Interviewer: A tyrosine sits on a strand of our target, a bacterial response regulatory domain-containing protein, beside a helical surface of isoleucines, aspartates and a histidine. The binder is a nanobody, numbered sequentially like the target.

Target sequence: MDVLVAENDVSALSHIAELIQRLGHNVEKAGTAQVTLDIARENAFDLLFLDMSLPDMKAQELIEKLKELLPDIRIVTMTAVSTDELEKEIRTLGIVYYMSKPVSENILKDILDHISTIKKNGKVYLTSDHP

Starting nanobody: QVQLVETGGGLVQTGGSLRLSCKASGRNANSGEMGWFRQAPGKERDFVAKINSDGSDTTYADSVKGRFTISRDNASNMVYLLMNNLKPEDTAVYYCAALLLDGWNIRGPEDYAYWGQGTQVTVSS

Folding the sequences together gives this model.
Amino acid sequence: MDVLVAENDVSALSHIAELIQRLGHNVEKAGTAQVTLDIARENAFDLLFLDMSLPDMKAQELIEKLKELLPDIRIVTMTAVSTDELEKEIRTLGIVYYMSKPVSENILKDILDHISTIKKNGKVYLTSDHP
Amino acid sequence: QVQLVETGGGLVQTGGSLRLSCKASGRNANSGEMGWFRQAPGKERDFVAKINSDGSDTTYADSVKGRFTISRDNASNMVYLLMNNLKPEDTAVYYCAALLLDGWNIRGPEDYAYWGQGTQVTVSS
């Protein structure tokens, strides 16, 4: 898959991107919301991992703008500080998964495998299945 | 890769009971929500029941509430559907489905990654 990672912490960004690349995906890195948007205007992505704490834009605003640019993009949010209210609000924006930091390699692999499998499945489940 | 295999389908009379089983295998096969769906000929695949990873939260379609019970045994990687008081309209191919992890935003069957081959349930008059 073509994956974009938006994370302000340079060390965390490099670590997450290395994990995704070792798992067999193409990855691009963005350190700010504006860089994320600039990359998304020029490239297509299957999946975004989005840190909720980017310095230059609220995550809610960035999600809305990205969905305008890339209507089919799937978004996984990452946060170090979560409340039930924040999670409920973010889930209404049509993200696919709400993830806690620190990012576990096993959880990241399961997310990537799941989304890759859904993408392969496509519309096959809509065909008549005969026993 | 997660693999799911359903068993326990068959022919049963109206008012009868069946228990469907789903064996999950593969890395983290029991890490997430699992569910049962069914598909009658010429119809879309319909939700039946779902259960979260530790079995603490279950959800049922209105058409099966009070008659069907979903359960899971994570030690054996099994999910079950106990179907009581079966009706002819319950006739379908029943599918087991799985997610890796809890916590997904699910819109419908298209958001489940892994599926079994299905098992036929036929309810006669």

How do they meet?

Designer: Mostly through the binder's CDR3 loop, which lies against that tyrosine, Tyr97, and the target's helical residues Asp110, Ile111 and His114. All structures here are models, and every binding outcome is predicted from them rather than measured. Each candidate is compared with the parent sequence, the best design so far.

Interviewer: Does Y112D improve or worsen binding?

Designer: It is predicted to worsen it greatly. The binder's Tyr112 only grazes the target's Ile118 and Asn121, yet with aspartate no reliable complex emerges. Such light contacts don't explain the loss.

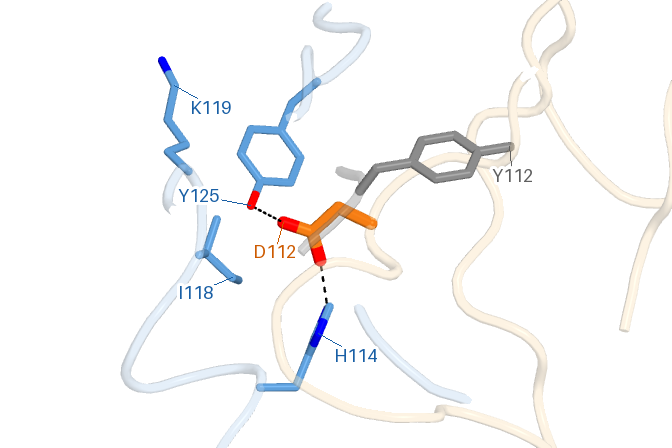
Y112D near the target's His114, Ile118, Lys119 and Tyr125, with the old side chain gray, the new one orange and target residues blue. In every panel, a dashed line is a polar contact in that particular model; the text follows the consensus of the predictions, so the two can differ.

Interviewer: Does L101Y make the binder stickier?

Designer: No, less sticky in the model. Like leucine, the tyrosine rests against the target's Tyr97, Ile107 and Asp110, and it adds a hydrogen bond to Asp110. But the binder shifts, and its Asp102 loses a backbone hydrogen bond to Tyr97. The rearrangement may cost more than the new bond repays.

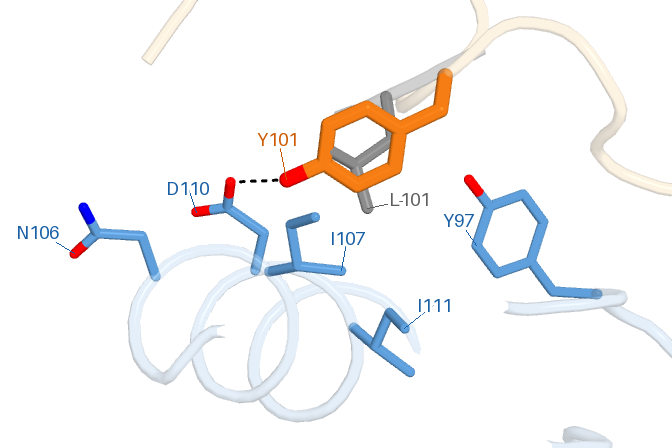
L101Y with the target's Tyr97, Asn106, Ile107, Asp110 and Ile111.

Interviewer: Does Y112K disrupt association?

Designer: Yes, severely, the prediction says, leaving no dependable binding arrangement. Since either charge fails here, I suspect the binder's Tyr112 helps hold CDR3 in shape.

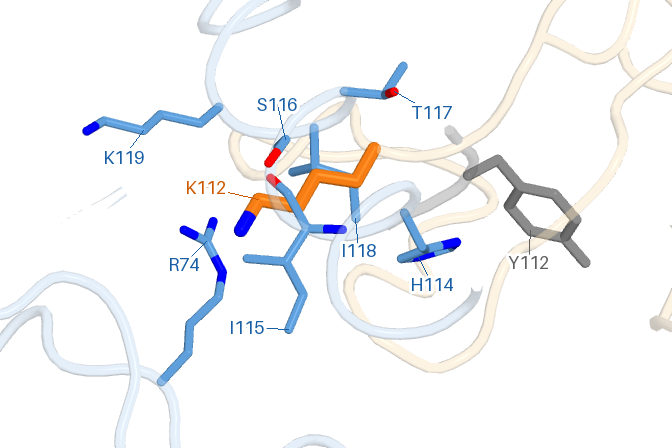
Y112K laid onto the parent's pose, near the target's Arg74 and the stretch from His114 to Lys119.

Interviewer: Is binding better or worse with L99D?

Designer: Worse, as modelled. The binder's Leu99 lies against the target's His114, whereas aspartate makes a backbone hydrogen bond with it. The pose moves, and the binder's Asp111 loses its own bond to that histidine. A charge seems a poor replacement for side-chain packing here.

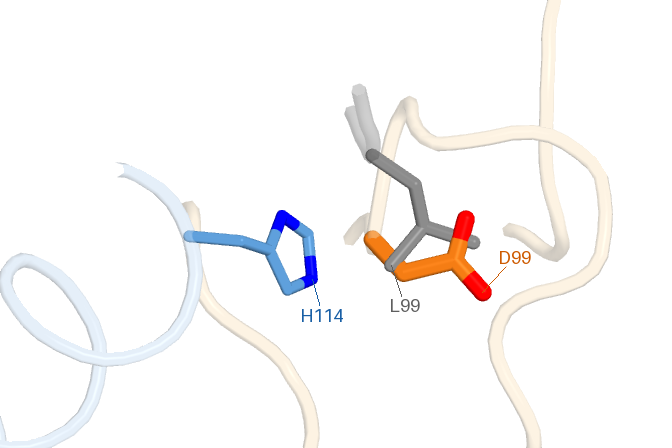
L99D beside the target's His114.

Interviewer: Is the binder stickier with G103F/W104F?

Designer: Yes, it is predicted to be stickier. The binder's Gly103 offered only a backbone hydrogen bond to the target's Arg91. With the pose shifted, Phe103 covers the target's Val96, Tyr97, Ile111 and His114, much of Trp104's former territory. Phe104 reaches across to the target's Glu87, Arg91 and Ile95 through Tyr98, pairing backbones with Val96.

Two rings probably bury more surface than one, though neither substitution can be credited alone. The pair enters the parent sequence.

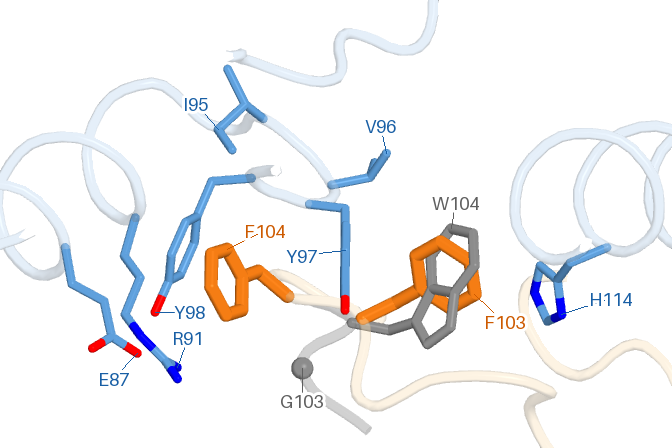
G103F/W104F with the target's Glu87, Arg91, Ile95, Val96, Tyr97, Tyr98 and His114.

Interviewer: On this parent, does L101Y disrupt association?

Designer: Yes, computed association weakens. Tyrosine again hydrogen-bonds to the target's Asp110, but gives up leucine's contact with Ile111, while the binder's Leu100 leaves the target's Asp113. The ring may not settle well among these neighbours.

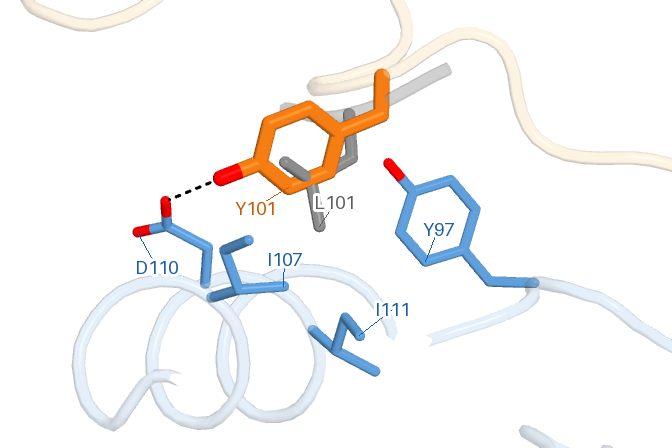
L101Y with the target's Tyr97, Ile107, Asp110 and Ile111.

Interviewer: Does R107Q help or hurt binding?

Designer: It hurts, by prediction. The binder's Arg107 sits near the target's Arg74, and glutamine removes that pairing of like charges but finds no lasting contact. The binder's Asn105 also loses its hydrogen bond to the target's Arg91 backbone, so the arginine may support the loop indirectly.

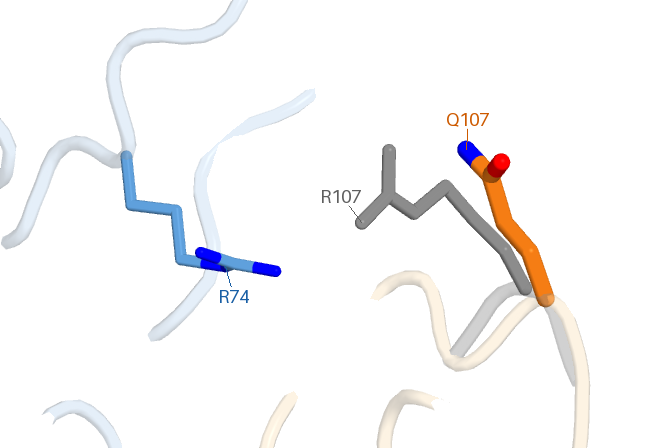
R107Q near the target's Arg74.

Interviewer: Does L99T make it stickier?

Designer: No, it is expected to be about equally sticky. Threonine keeps leucine's packing against the target's His114, so a smaller uncharged side chain apparently suffices. The parent sequence keeps leucine.

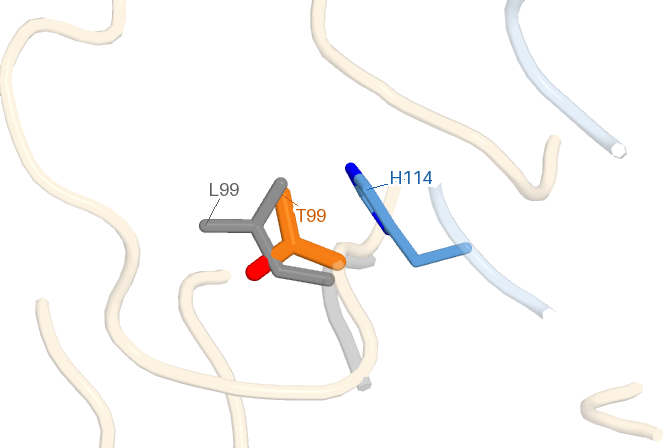
L99T beside the target's His114.

Interviewer: Does E110Y/Y112V disrupt association?

Designer: Yes, heavily: the model finds no convincing complex. Both original binder residues merely brush the target, around Ile118. Losing Tyr112 fits the earlier failures, but this candidate cannot separate the two substitutions.

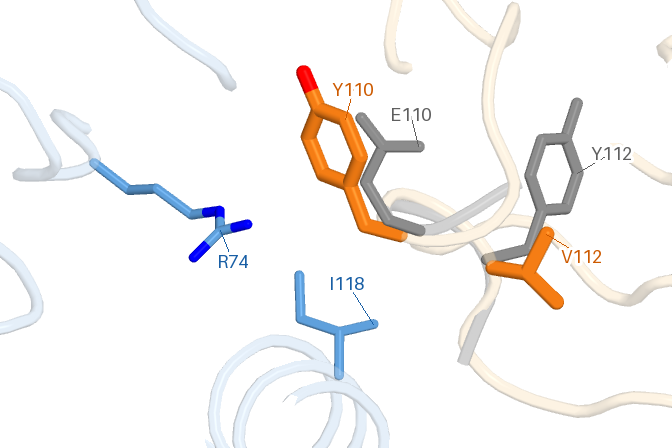
E110Y/Y112V laid onto the parent's pose, near the target's Arg74 and Ile118.

Interviewer: Does F103Y improve or worsen binding?

Designer: Predicted binding is far worse. Tyrosine abandons phenylalanine's packing on the target's Val96, Tyr97, Ile111 and His114, making just a backbone hydrogen bond to Arg91. The binder's Phe104 moves toward the vacated surface and away from the target's Glu87 and Arg91. That largely nonpolar patch probably has no place for a hydroxyl.

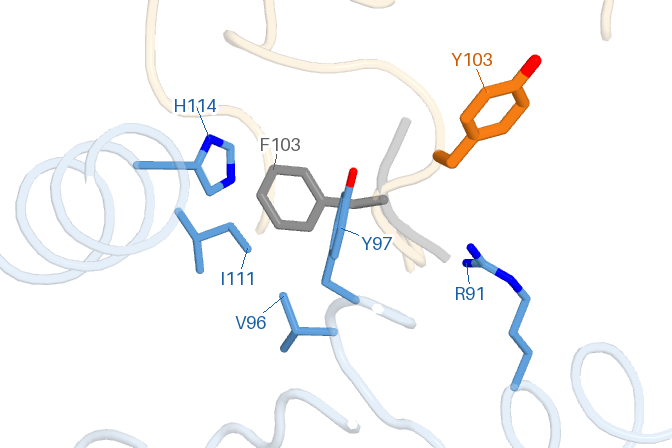
F103Y with the target's Arg91, Val96, Tyr97, Ile111 and His114.

Interviewer: Is the binder stickier with D111L?

Designer: No, less sticky in the prediction. Leucine keeps the backbone hydrogen bond to the target's His114 and adds packing on Ile118, but forfeits aspartate's salt bridge to the target's Arg74. The charge pair appears to be worth more.

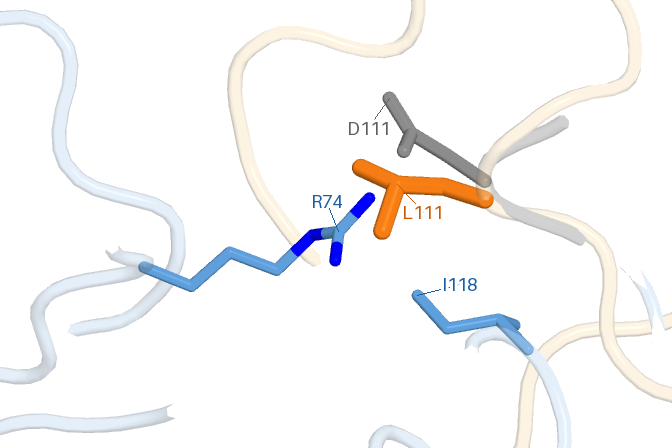
D111L with the target's Arg74 and Ile118.

Interviewer: Does L101E disrupt association?

Designer: Yes, modelled association suffers badly. Leucine touches the target's Tyr97, Asp110 and Ile111, while glutamate scarcely reaches Tyr97, and the binder shifts. A negative charge is probably unwelcome between nonpolar side chains and an aspartate.

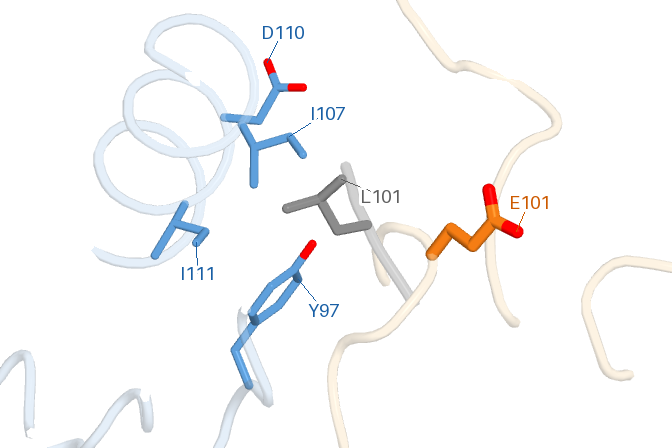
L101E with the target's Tyr97, Ile107, Asp110 and Ile111.

Interviewer: What does L101A/N105T do to binding?

Designer: It is predicted to worsen it sharply, with no trustworthy pose. Alanine removes most of the side chain that meets the target's Tyr97 and Ile111. Threonine lacks the amide of the binder's Asn105, which hydrogen-bonds to the target's backbone at Arg91 and Ile95. Either change, or both, could be responsible.

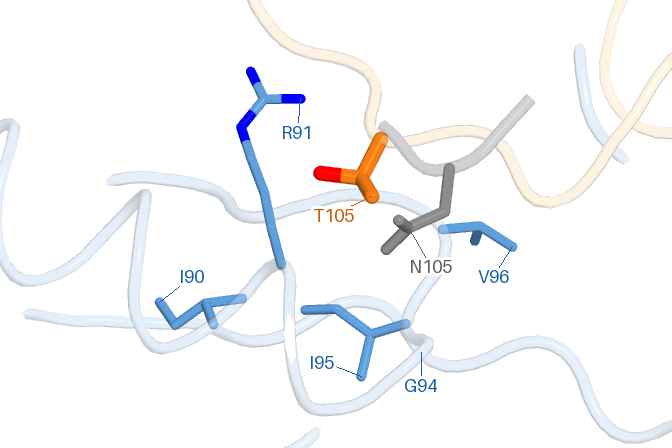
N105T with the target's Ile90, Arg91, Gly94, Ile95 and Val96.

Interviewer: Does L100V make the binder stickier?

Designer: Yes, stickier as computed. Valine retains leucine's packing on the target's Asp110 and His114 and the backbone hydrogen bond to His114, but lets go of Asp113. The binder's Leu101 also loses touch with the target's Asp110. The contacts don't explain the gain, though a compact side chain may sit more easily against the helix. Val100 joins the parent sequence.

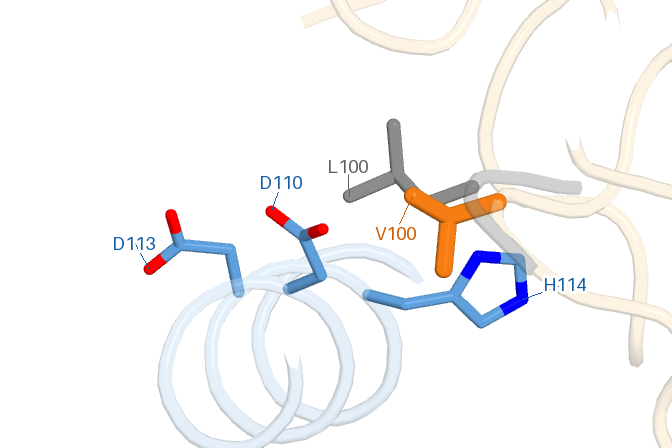
L100V with the target's Asp110, Asp113 and His114.

Interviewer: Does R107L disrupt association?

Designer: Yes, the model has it weakening. Like glutamine, leucine removes the charge near the target's Arg74 without gaining a stable contact. The binder's Val100 loses its bond to the target's His114, and Phe104 parts from the target's Glu87, again suggesting that arginine steadies the loop.

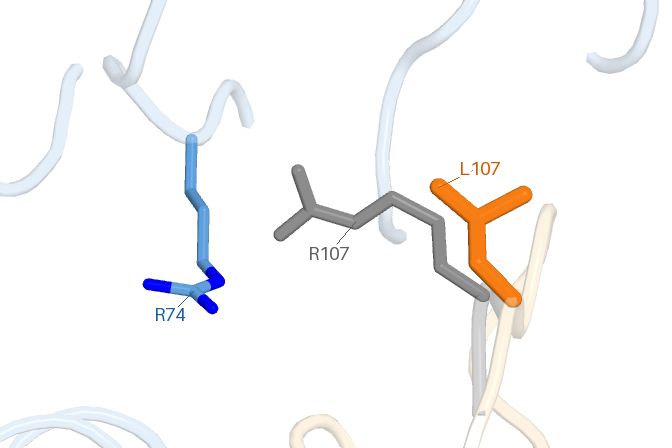
R107L near the target's Arg74.

Interviewer: With Val100 in the binder, does L101Y improve or worsen binding?

Designer: It improves predicted binding and is carried forward. Leucine here touches the target's Tyr97 and Ile111. Tyrosine keeps both, adds Ile107 and Asp110, and hydrogen-bonds to Asp110. The binder's Phe104 and Asn105 also reach the target's Ile90, although Phe103 releases the target's Ile111.

That bond to Asp110 formed in the weaker L101Y candidates too, so it is not enough alone. This parent differs from the previous one only by L100V, which suggests that the smaller neighbour lets the ring settle.

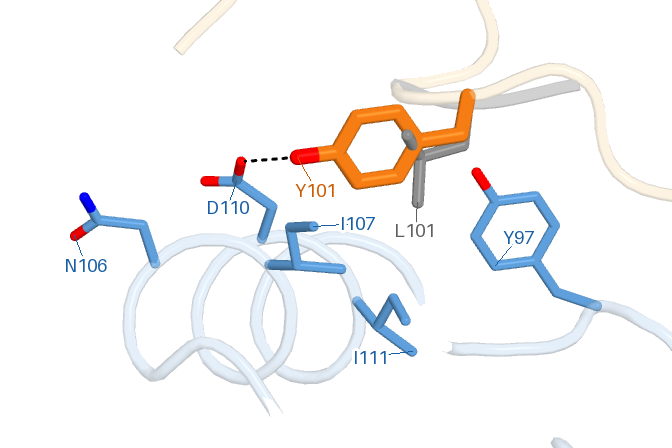
L101Y with the target's Tyr97, Asn106, Ile107, Asp110 and Ile111.

Interviewer: Which design is best overall?

Designer: The one carrying L100V/L101Y/G103F/W104F, predicted to bind far better than the start, with a confidently modelled interface.

Final sequence: QVQLVETGGGLVQTGGSLRLSCKASGRNANSGEMGWFRQAPGKERDFVAKINSDGSDTTYADSVKGRFTISRDNASNMVYLLMNNLKPEDTAVYYCAALVYDFFNIRGPEDYAYWGQGTQVTVSS

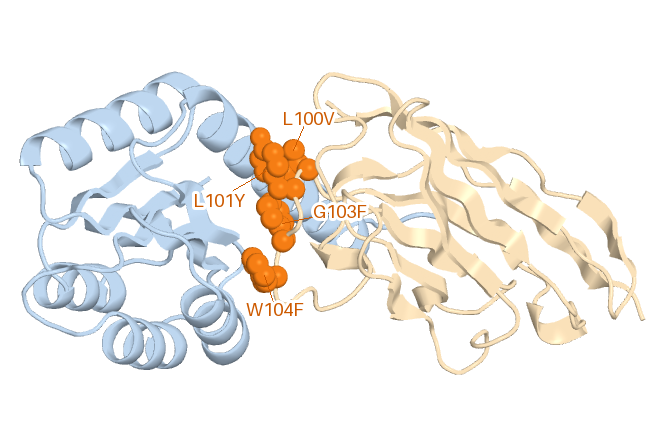
The whole final complex, with the target pale blue, the binder pale orange and side chains that differ from the start as orange spheres.

Interviewer: So what does this target want from a binder?

Designer: The predictions favor a cluster of aromatic rings around the target's Tyr97. That means phenylalanines at binder positions 103 and 104, spanning the strand and the neighbouring helices, and tyrosine at 101 reaching the target's Asp110, provided a compact valine sits at 100. Binder position 99 needs an uncharged side chain against the target's His114, such as leucine or threonine.

Polar contacts frame that cluster. The binder's Asn105 bonds to the target's backbone, its Asp111 pairs with the target's Arg74, and its Arg27 and Asn28 in CDR1 meet the target's Asp110.

The models disfavor acids at binder positions 99 and 101, a hydroxyl on the ring at 103, and trading the salt bridge at 111 for packing. They also favor keeping the binder's Arg107 and Tyr112, even though their direct contacts make them look dispensable.